Designing an antibody Fv against a RelE/ParE family toxin

The target is a type II toxin-antitoxin system RelE/ParE family toxin from Pseudomonadota: MKQVEWSEEARTEIREIIEHIASDNPYAADRVEKRIHGAISRLRYFNSGRLGRVEGTFEKLVPKTNYIIAYSLRRSKVFILHIIHAARNWPKGRWPD

The starting Fv, with residues numbered sequentially along each chain: VH: EVQLVQSGAEVKKPGESLKISCKGSGYSDTYLNIGWVRQMPGKGLEWMGIIHIWFDITRYSPSFQGQVTISADKSITTAYLQWSSLKASDTAMYYCARLEFIGQKLDLYWGQGTLVTVSS VL: DIVMTQTPLSSPVTLGQPASISCRSSQSLVLSNGTNALSWLQQRPGQPPRLLIYKASDRASGVPDRFSGSGAGTDFTLKISRVEAEDVGVYYCMQLRKKPYTFGGGTKVEIK

In silico complex, binder last:
Amino acid sequence: MKQVEWSEEARTEIREIIEHIASDNPYAADRVEKRIHGAISRLRYFNSGRLGRVEGTFEKLVPKTNYIIAYSLRRSKVFILHIIHAARNWPKGRWPD
Amino acid sequence: EVQLVQSGAEVKKPGESLKISCKGSGYSDTYLNIGWVRQMPGKGLEWMGIIHIWFDITRYSPSFQGQVTISADKSITTAYLQWSSLKASDTAMYYCARLEFIGQKLDLYWGQGTLVTVSS
Amino acid sequence: DIVMTQTPLSSPVTLGQPASISCRSSQSLVLSNGTNALSWLQQRPGQPPRLLIYKASDRASGVPDRFSGSGAGTDFTLKISRVEAEDVGVYYCMQLRKKPYTFGGGTKVEIK
Repeated sequence: MKQVEWSEEARTEIREIIEHIASDNPYAADRVEKRIHGAISRLRYFNSGRLGRVEGTFEKLVPKTNYIIAYSLRRSKVFILHIIHAARNWPKGRWPD
Repeated sequence: EVQLVQSGAEVKKPGESLKISCKGSGYSDTYLNIGWVRQMPGKGLEWMGIIHIWFDITRYSPSFQGQVTISADKSITTAYLQWSSLKASDTAMYYCARLEFIGQKLDLYWGQGTLVTVSS
Repeated sequence: DIVMTQTPLSSPVTLGQPASISCRSSQSLVLSNGTNALSWLQQRPGQPPRLLIYKASDRASGVPDRFSGSGAGTDFTLKISRVEAEDVGVYYCMQLRKKPYTFGGGTKVEIK
């Protein structure tokens, strides 16, 4: 079982996602945060993501949401790099701005 | 079946530091949001702030921003409330509370409270 | 911040008689799905608070049906149809519409 670490970018992104949804409906925000949490928790045991657009990374669509977890794997770690909306236009080989 | 267990009562002097705890039981990865609530003697409830333990994201009520520190240790599913320098006006009962929105229901579980007494 | 105003401050009642508590919010508590993010809490003497009502009118698990909530938008009411000795305590409304979450000032229910 791997430990999870967060980039500062990913911490900011998850906070903004949850707060944005909660401004309309805290029940919806709770559902999304639980789905993101569940998806990341499963990555501790099994790499179910696909090769990411940035070299050396992976991407996982969070089930029943429009969010993608961008991450890397190191030794005994899952390093969460970004949490990004799936509909964002992505330049090849790099993260959306 | 979710329980929140708070650390024991504290008697302190002004200027001392203090860190009280709120430990969750049941599910290690399902214990996500812990709020802290102050109740001054004979007064009502005041929301101090909330932490998402697993994401380590904290939000303070404006009147408590800079007055206390809310933190967590996710490895033991524990939230903390901390003062660097206590004042007599910090004398109160402090509750932790877990908010969980399950489907269309709200679950709101409360710790037993930690009485903090600050006097010379 | 959303200000929550409760009335009355104290509600002495005769056993078996009804009690009614009002809560008014400074902003609408309506969520995008049309429900209201208003909860009612009970704090018995010497105990932590306990959830009674959520979404303005839904009873929490294990709460007797003598407790009922109503209202929408900015005006809400908790009713106890027949007050029992165990209902003595302080009742708070709480909004979960917008952080920071806020409470009403409390209403003390006591037996006269």

All structures and outcomes here are computed predictions, and none has been tested by experiment.

Is the heavy-chain D56N mutant expected to keep, gain or lose binding to the target? It is likely to keep it. In CDR-H2, both aspartate and asparagine only graze target R11, so the negative charge seems to contribute little in this pose. The starting design remains the template, the best design so far, on which each new mutant is built.

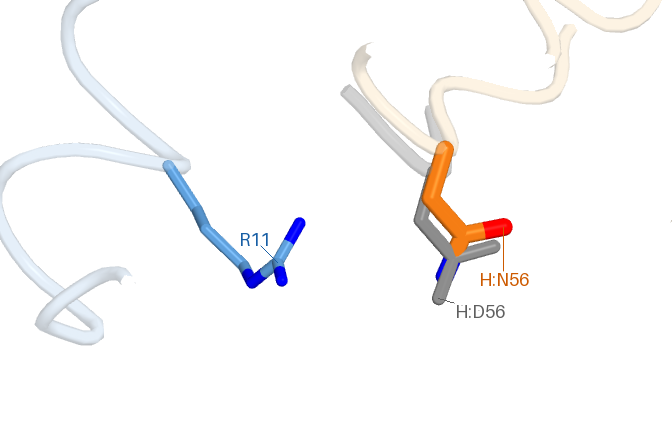
Heavy-chain D56N beside target R11, with the old side chain in gray, the new one in orange and the target in blue. These views use one predicted model apiece and draw its polar contacts as dashes; the description keeps to bonds found in a majority of the models.

Is the light-chain R97S mutant an improvement over the template? No, it is predicted to be on par. The CDR-L3 arginine hydrogen-bonds to the backbone of target S23, while the shorter serine merely brushes target A22. Elsewhere, heavy-chain Y31 gains packing and a hydrogen bond with target E33. The arginine's bond may be dispensable, or the gain may offset its loss. The template keeps R97.

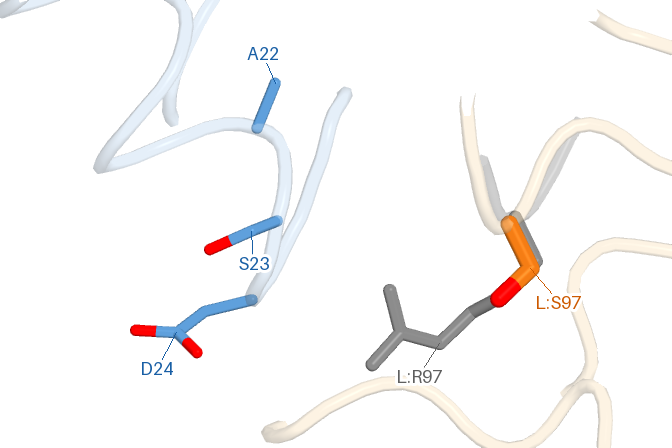
Light-chain R97S with target A22, S23 and D24.

How does heavy-chain I57N together with light-chain R97H rate as a change to binding? Very harmful, the prediction says. In the template, I57 of CDR-H2 rests against target I14 and R15, and R97 bonds to the backbone of target S23. The mutant cannot be placed reliably on the target, so there are no new contacts to compare. Since serine is tolerated at light-chain 97, losing the hydrophobic isoleucine is a reasonable suspect, but neither change is tested alone. Both are dropped.

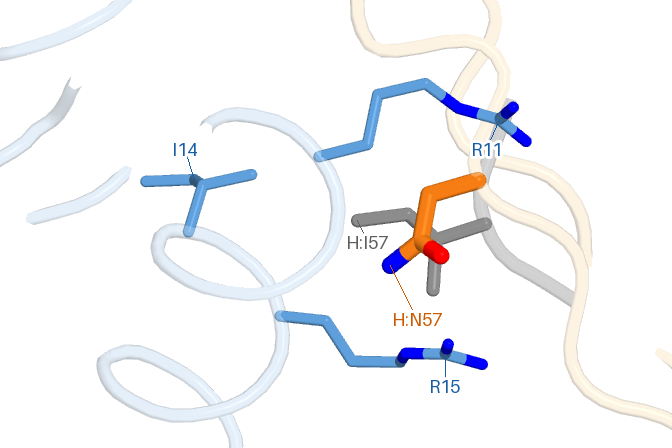
Heavy-chain I57N with target R11, I14 and R15.

Does light-chain A37L confer improved recognition of the target? Yes, predicted recognition improves. The CDR-L1 alanine makes no lasting contact, whereas leucine reaches target P26. Heavy-chain K105 also gains a backbone hydrogen bond with target Y27, although light-chain L31 stops packing against Y27 and heavy-chain E100 against target K34. A longer nonpolar side chain probably helps by covering the proline ring. This mutant becomes the template.

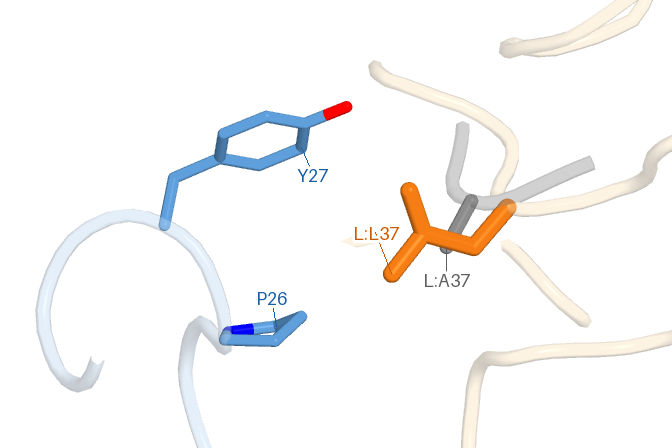
Light-chain A37L with target P26 and Y27.

After heavy-chain N33S and E100Q, how well does the antibody bind? Probably about as well as before, according to the model. Serine in CDR-H1 gives up the asparagine's hydrogen bond to target E33, and heavy-chain H52 loses its bond to the same residue. In CDR-H3, E100 forms a salt bridge with target K34 but lies near the acidic target D30 and E33; glutamine only skims D30 and K34. Relief from charge repulsion may balance the lost bonds. Neither change is kept.

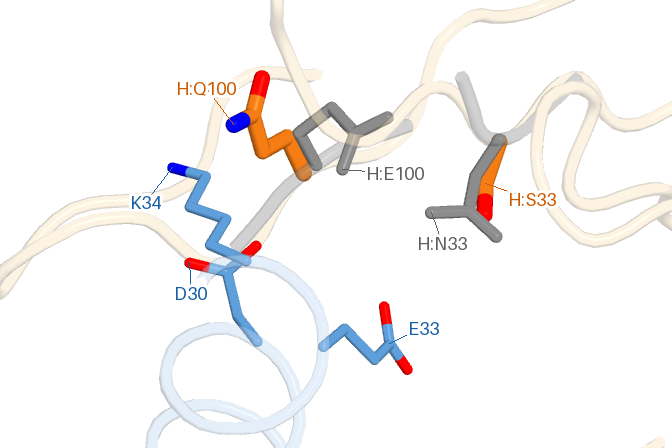
Heavy-chain E100Q and N33S with target D30, E33 and K34.

Does heavy-chain I57D leave the antibody binding better or worse than the template? Worse, by prediction. Isoleucine lies against target I14 and R15. Aspartate keeps the R15 contact but loses I14 and brings a negative charge near target E19. Heavy-chain R59 gains packing with E19, apparently too little to compensate. Like the earlier mutant containing I57N, this suggests that the position favors a hydrophobic side chain. I57 stays.

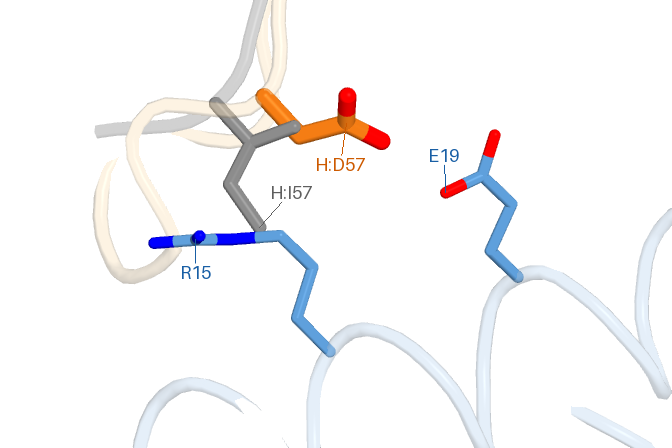
Heavy-chain I57D with target R15 and E19, the old binder superimposed on the new pose.

Should we expect the heavy-chain E100D mutant to keep, gain or lose binding? It is expected to keep it. The shorter acid still forms the salt bridge with target K34 and remains near target D30, though no longer near target E33. The exact length of the acid seems to matter little, and the template is unchanged.

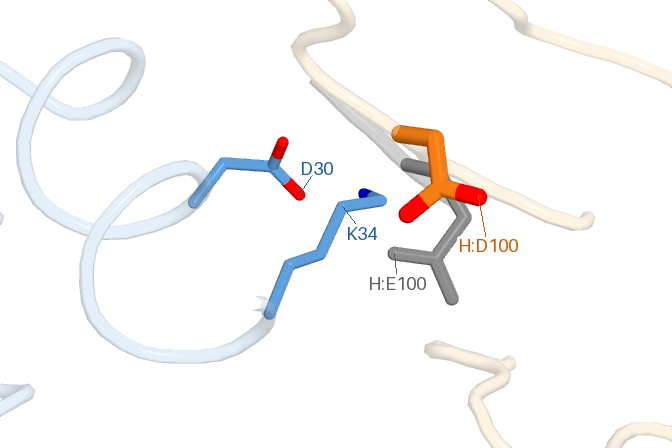
Heavy-chain E100D with target D30 and K34.

Is the mutant with heavy-chain I102F and K105H an improvement over the template? No, its computed binding is on par. At position 102 in CDR-H3, phenylalanine makes only glancing contact with target Y27, D30 and K34, as isoleucine does. Histidine at 105 preserves the backbone hydrogen bond with Y27. Neither side chain appears to be closely fitted to the target, which could explain the tolerance. Neither change is carried forward.

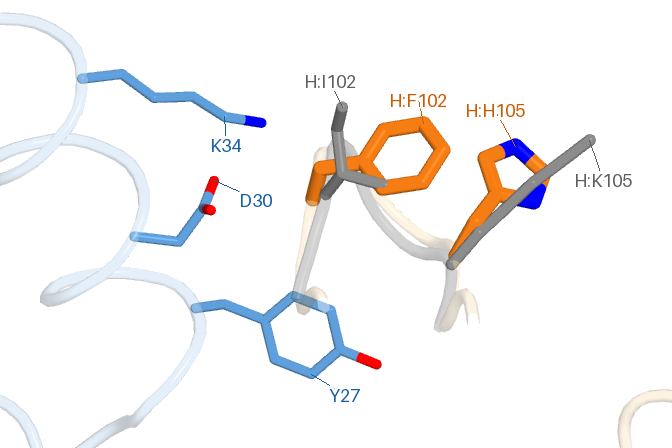
Heavy-chain I102F and K105H with target Y27, D30 and K34.

How should we rate heavy-chain W54F combined with T58W? Beneficial, in the prediction. At position 54 in CDR-H2, phenylalanine keeps the tryptophan's packing against target W6, H37 and I40. The hydrogen bond to H37 goes, and a backbone hydrogen bond with W6 appears. At 58, threonine has no consistent contact and tryptophan just reaches target R15. Heavy-chain F55 meanwhile loses its backbone hydrogen bond with target R11. The smaller ring at 54 may let the loop settle more favorably, but the effects of the two changes cannot be separated. Both enter the template.

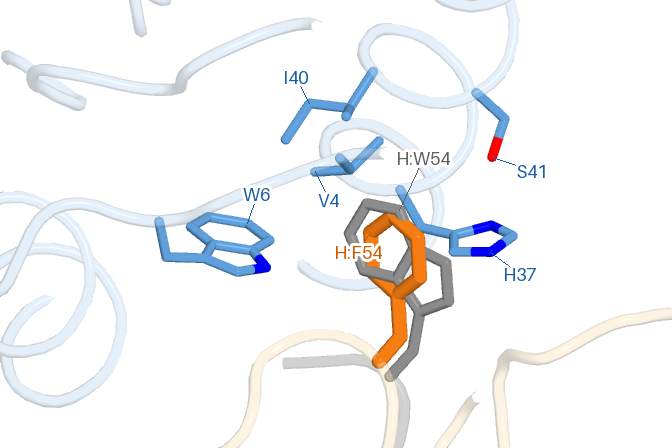
Heavy-chain W54F with target V4, W6, H37, I40 and S41.

Does heavy-chain F55L improve recognition of the target? No, modelled recognition worsens sharply. This CDR-H2 phenylalanine nestles among target W6, I14, I18, E33, I36 and H37. Leucine loses I18 and I36, and the neighboring heavy-chain F54 loses its backbone bond with W6 and its packing against W6 and target I40. Hydrophobicity alone seems insufficient: the broad aromatic ring probably both fills this site and holds its neighbor in place. F55 stays.

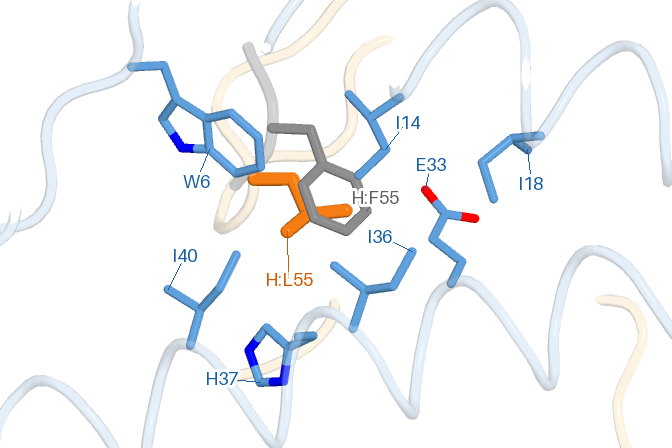
Heavy-chain F55L with target W6, I14, I18, E33, I36, H37 and I40.

After heavy-chain D56Y, how well does the antibody bind? It is predicted to bind less well than before. In the current template, D56 forms a salt bridge with target R11. Tyrosine only brushes target R11 and R15, and heavy-chain F54 loses its backbone bond with target W6, though heavy-chain I57 gains contact with target I18. Asparagine is tolerated in the starting design, where the salt bridge is absent, so the cost here may come from breaking that bridge, from the ring's bulk, or from both. The change is dropped.

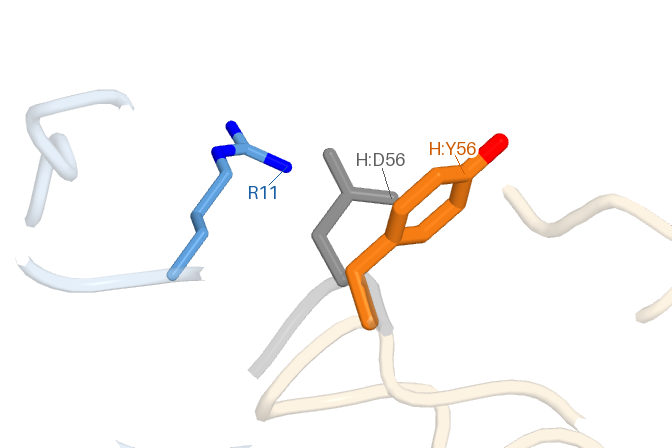
Heavy-chain D56Y with target R11.

Do heavy-chain F55V and E100W leave binding better or worse than in the template? Far worse, as computed. Of the phenylalanine's partners, valine retains only target I14 and E33, and heavy-chain F54 again loses its hold on target W6 and I40. Tryptophan at 100 trades the salt bridge with target K34 for packing against target D30. New contacts from heavy-chain H52 to E33 and heavy-chain F101 to D30 do not rescue the mutant. The resemblance to F55L suggests an underfilled site at 55, although E100W may add to the damage. Neither is kept.

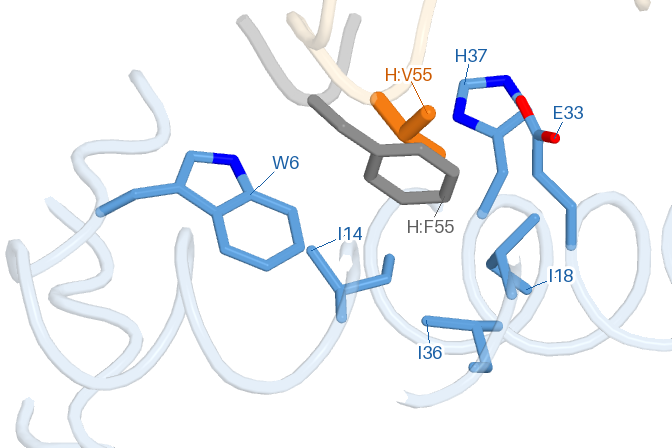
Heavy-chain F55V with target W6, I14, I18, E33, I36 and H37.

Is the heavy-chain H52R mutant likely to keep, gain or lose binding? It is expected to gain. In this template the CDR-H2 histidine hardly reaches target E33. Arginine forms a salt bridge with it and also lies against target I18, while light-chain K55 loses its packing with target Y27. Arginine plausibly suits the spot because its long side chain offers surface to the isoleucine and a positive tip to the glutamate. This mutant becomes the template.

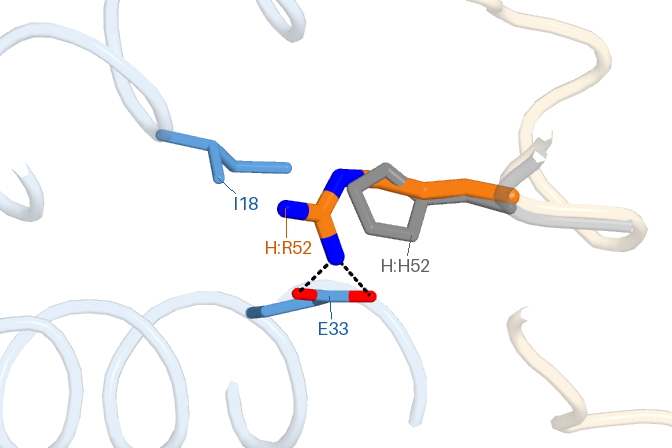
Heavy-chain H52R with target I18 and E33.

Is the mutant with heavy-chain F101M and L106V an improvement over the template? No, it is predicted to be a large step backward. In CDR-H3, F101 sits against target P26 and Y27. Methionine leaves P26, packs against target Y27, D30 and R31, and makes backbone hydrogen bonds with target D30 and K34. Valine at 106 presses on Y27, which leucine only grazes. CDR-H2 contacts shift too: heavy-chain D56 gains a backbone bond with target R15, I57 exchanges target R11 for I18 and E19, and F54 lets go of target W6. The new contacts may reflect a shifted, poorer fit, and neither change can be blamed alone. The template stands.

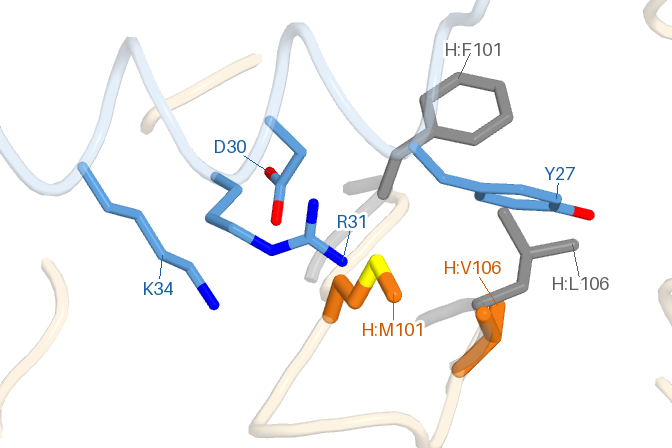
Heavy-chain F101M and L106V with target Y27, D30, R31 and K34, the old binder superimposed on the new pose.

Does heavy-chain D56W together with light-chain L31Y confer improved recognition? No, predicted recognition is much worse. Tryptophan loses the aspartate's salt bridge and backbone hydrogen bond with target R11 and only skims target R15. In CDR-L1, tyrosine keeps the leucine's contact with target N25 but exchanges target P26 for Y27. Heavy-chain Y31 and N33 also lose their hydrogen bonds to target E33. Heavy-chain R52, F55 and I57 gain contacts with target D30, I40 and I18, respectively, without making up the difference. As with D56Y, a large ring at 56 may fit poorly, but the share due to L31Y is unknown. Both are dropped.

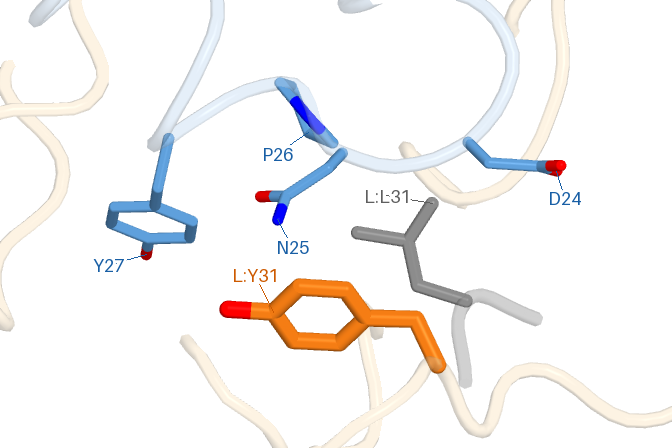
Light-chain L31Y with target D24, N25, P26 and Y27.

The best design overall carries light-chain A37L and heavy-chain H52R, W54F and T58W, and is predicted to bind far better than the start. Its sequence is: VH: EVQLVQSGAEVKKPGESLKISCKGSGYSDTYLNIGWVRQMPGKGLEWMGIIRIFFDIWRYSPSFQGQVTISADKSITTAYLQWSSLKASDTAMYYCARLEFIGQKLDLYWGQGTLVTVSS VL: DIVMTQTPLSSPVTLGQPASISCRSSQSLVLSNGTNLLSWLQQRPGQPPRLLIYKASDRASGVPDRFSGSGAGTDFTLKISRVEAEDVGVYYCMQLRKKPYTFGGGTKVEIK

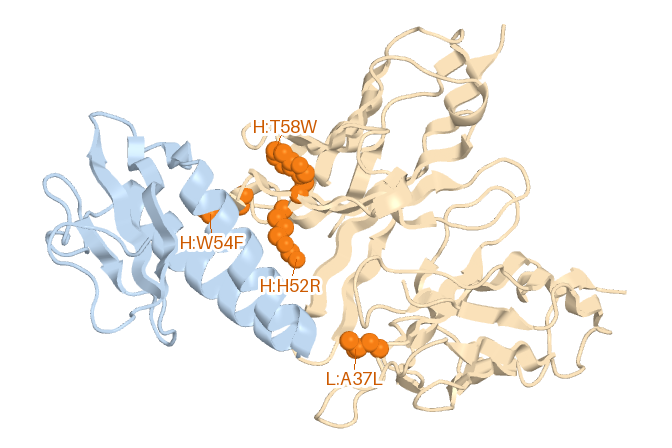
The whole final complex, with the target in pale blue, the binder in pale orange and the side chains that differ from the start as orange spheres.

Against this target, the predictions favor a hydrophobic core supplied by CDR-H2. Heavy-chain 55 does best with phenylalanine, set among target W6, I14, I36 and H37, and heavy-chain 57 with isoleucine against target I14 and R15. Heavy-chain F54 covers target W6, H37 and I40, and heavy-chain W58 rests on target R11 in the final design, though these two are supported only as a pair.

Around that core, the favored design matches the target's charges. A long, positive side chain at heavy-chain 52 reaches target E33, and a small acid at heavy-chain 56 pairs with target R11. Heavy-chain R59 also pairs with target E19, but its contribution is untested. At target P26 and Y27 the predictions favor nonpolar cover, with leucine preferred to alanine at light-chain 37, alongside light-chain L31 and heavy-chain F101. There appears to be more freedom at heavy-chain 33, 100, 102 and 105 and at light-chain 97, where some replacements leave predicted binding about equal.

The predictions argue against smaller aliphatic side chains at heavy-chain 55, an acid or probably other polar residues at 57, and bulky rings at 56. They also counsel caution with any change that pulls heavy-chain F54 away from target W6 or gives up contact with target P26, even when new contacts appear elsewhere.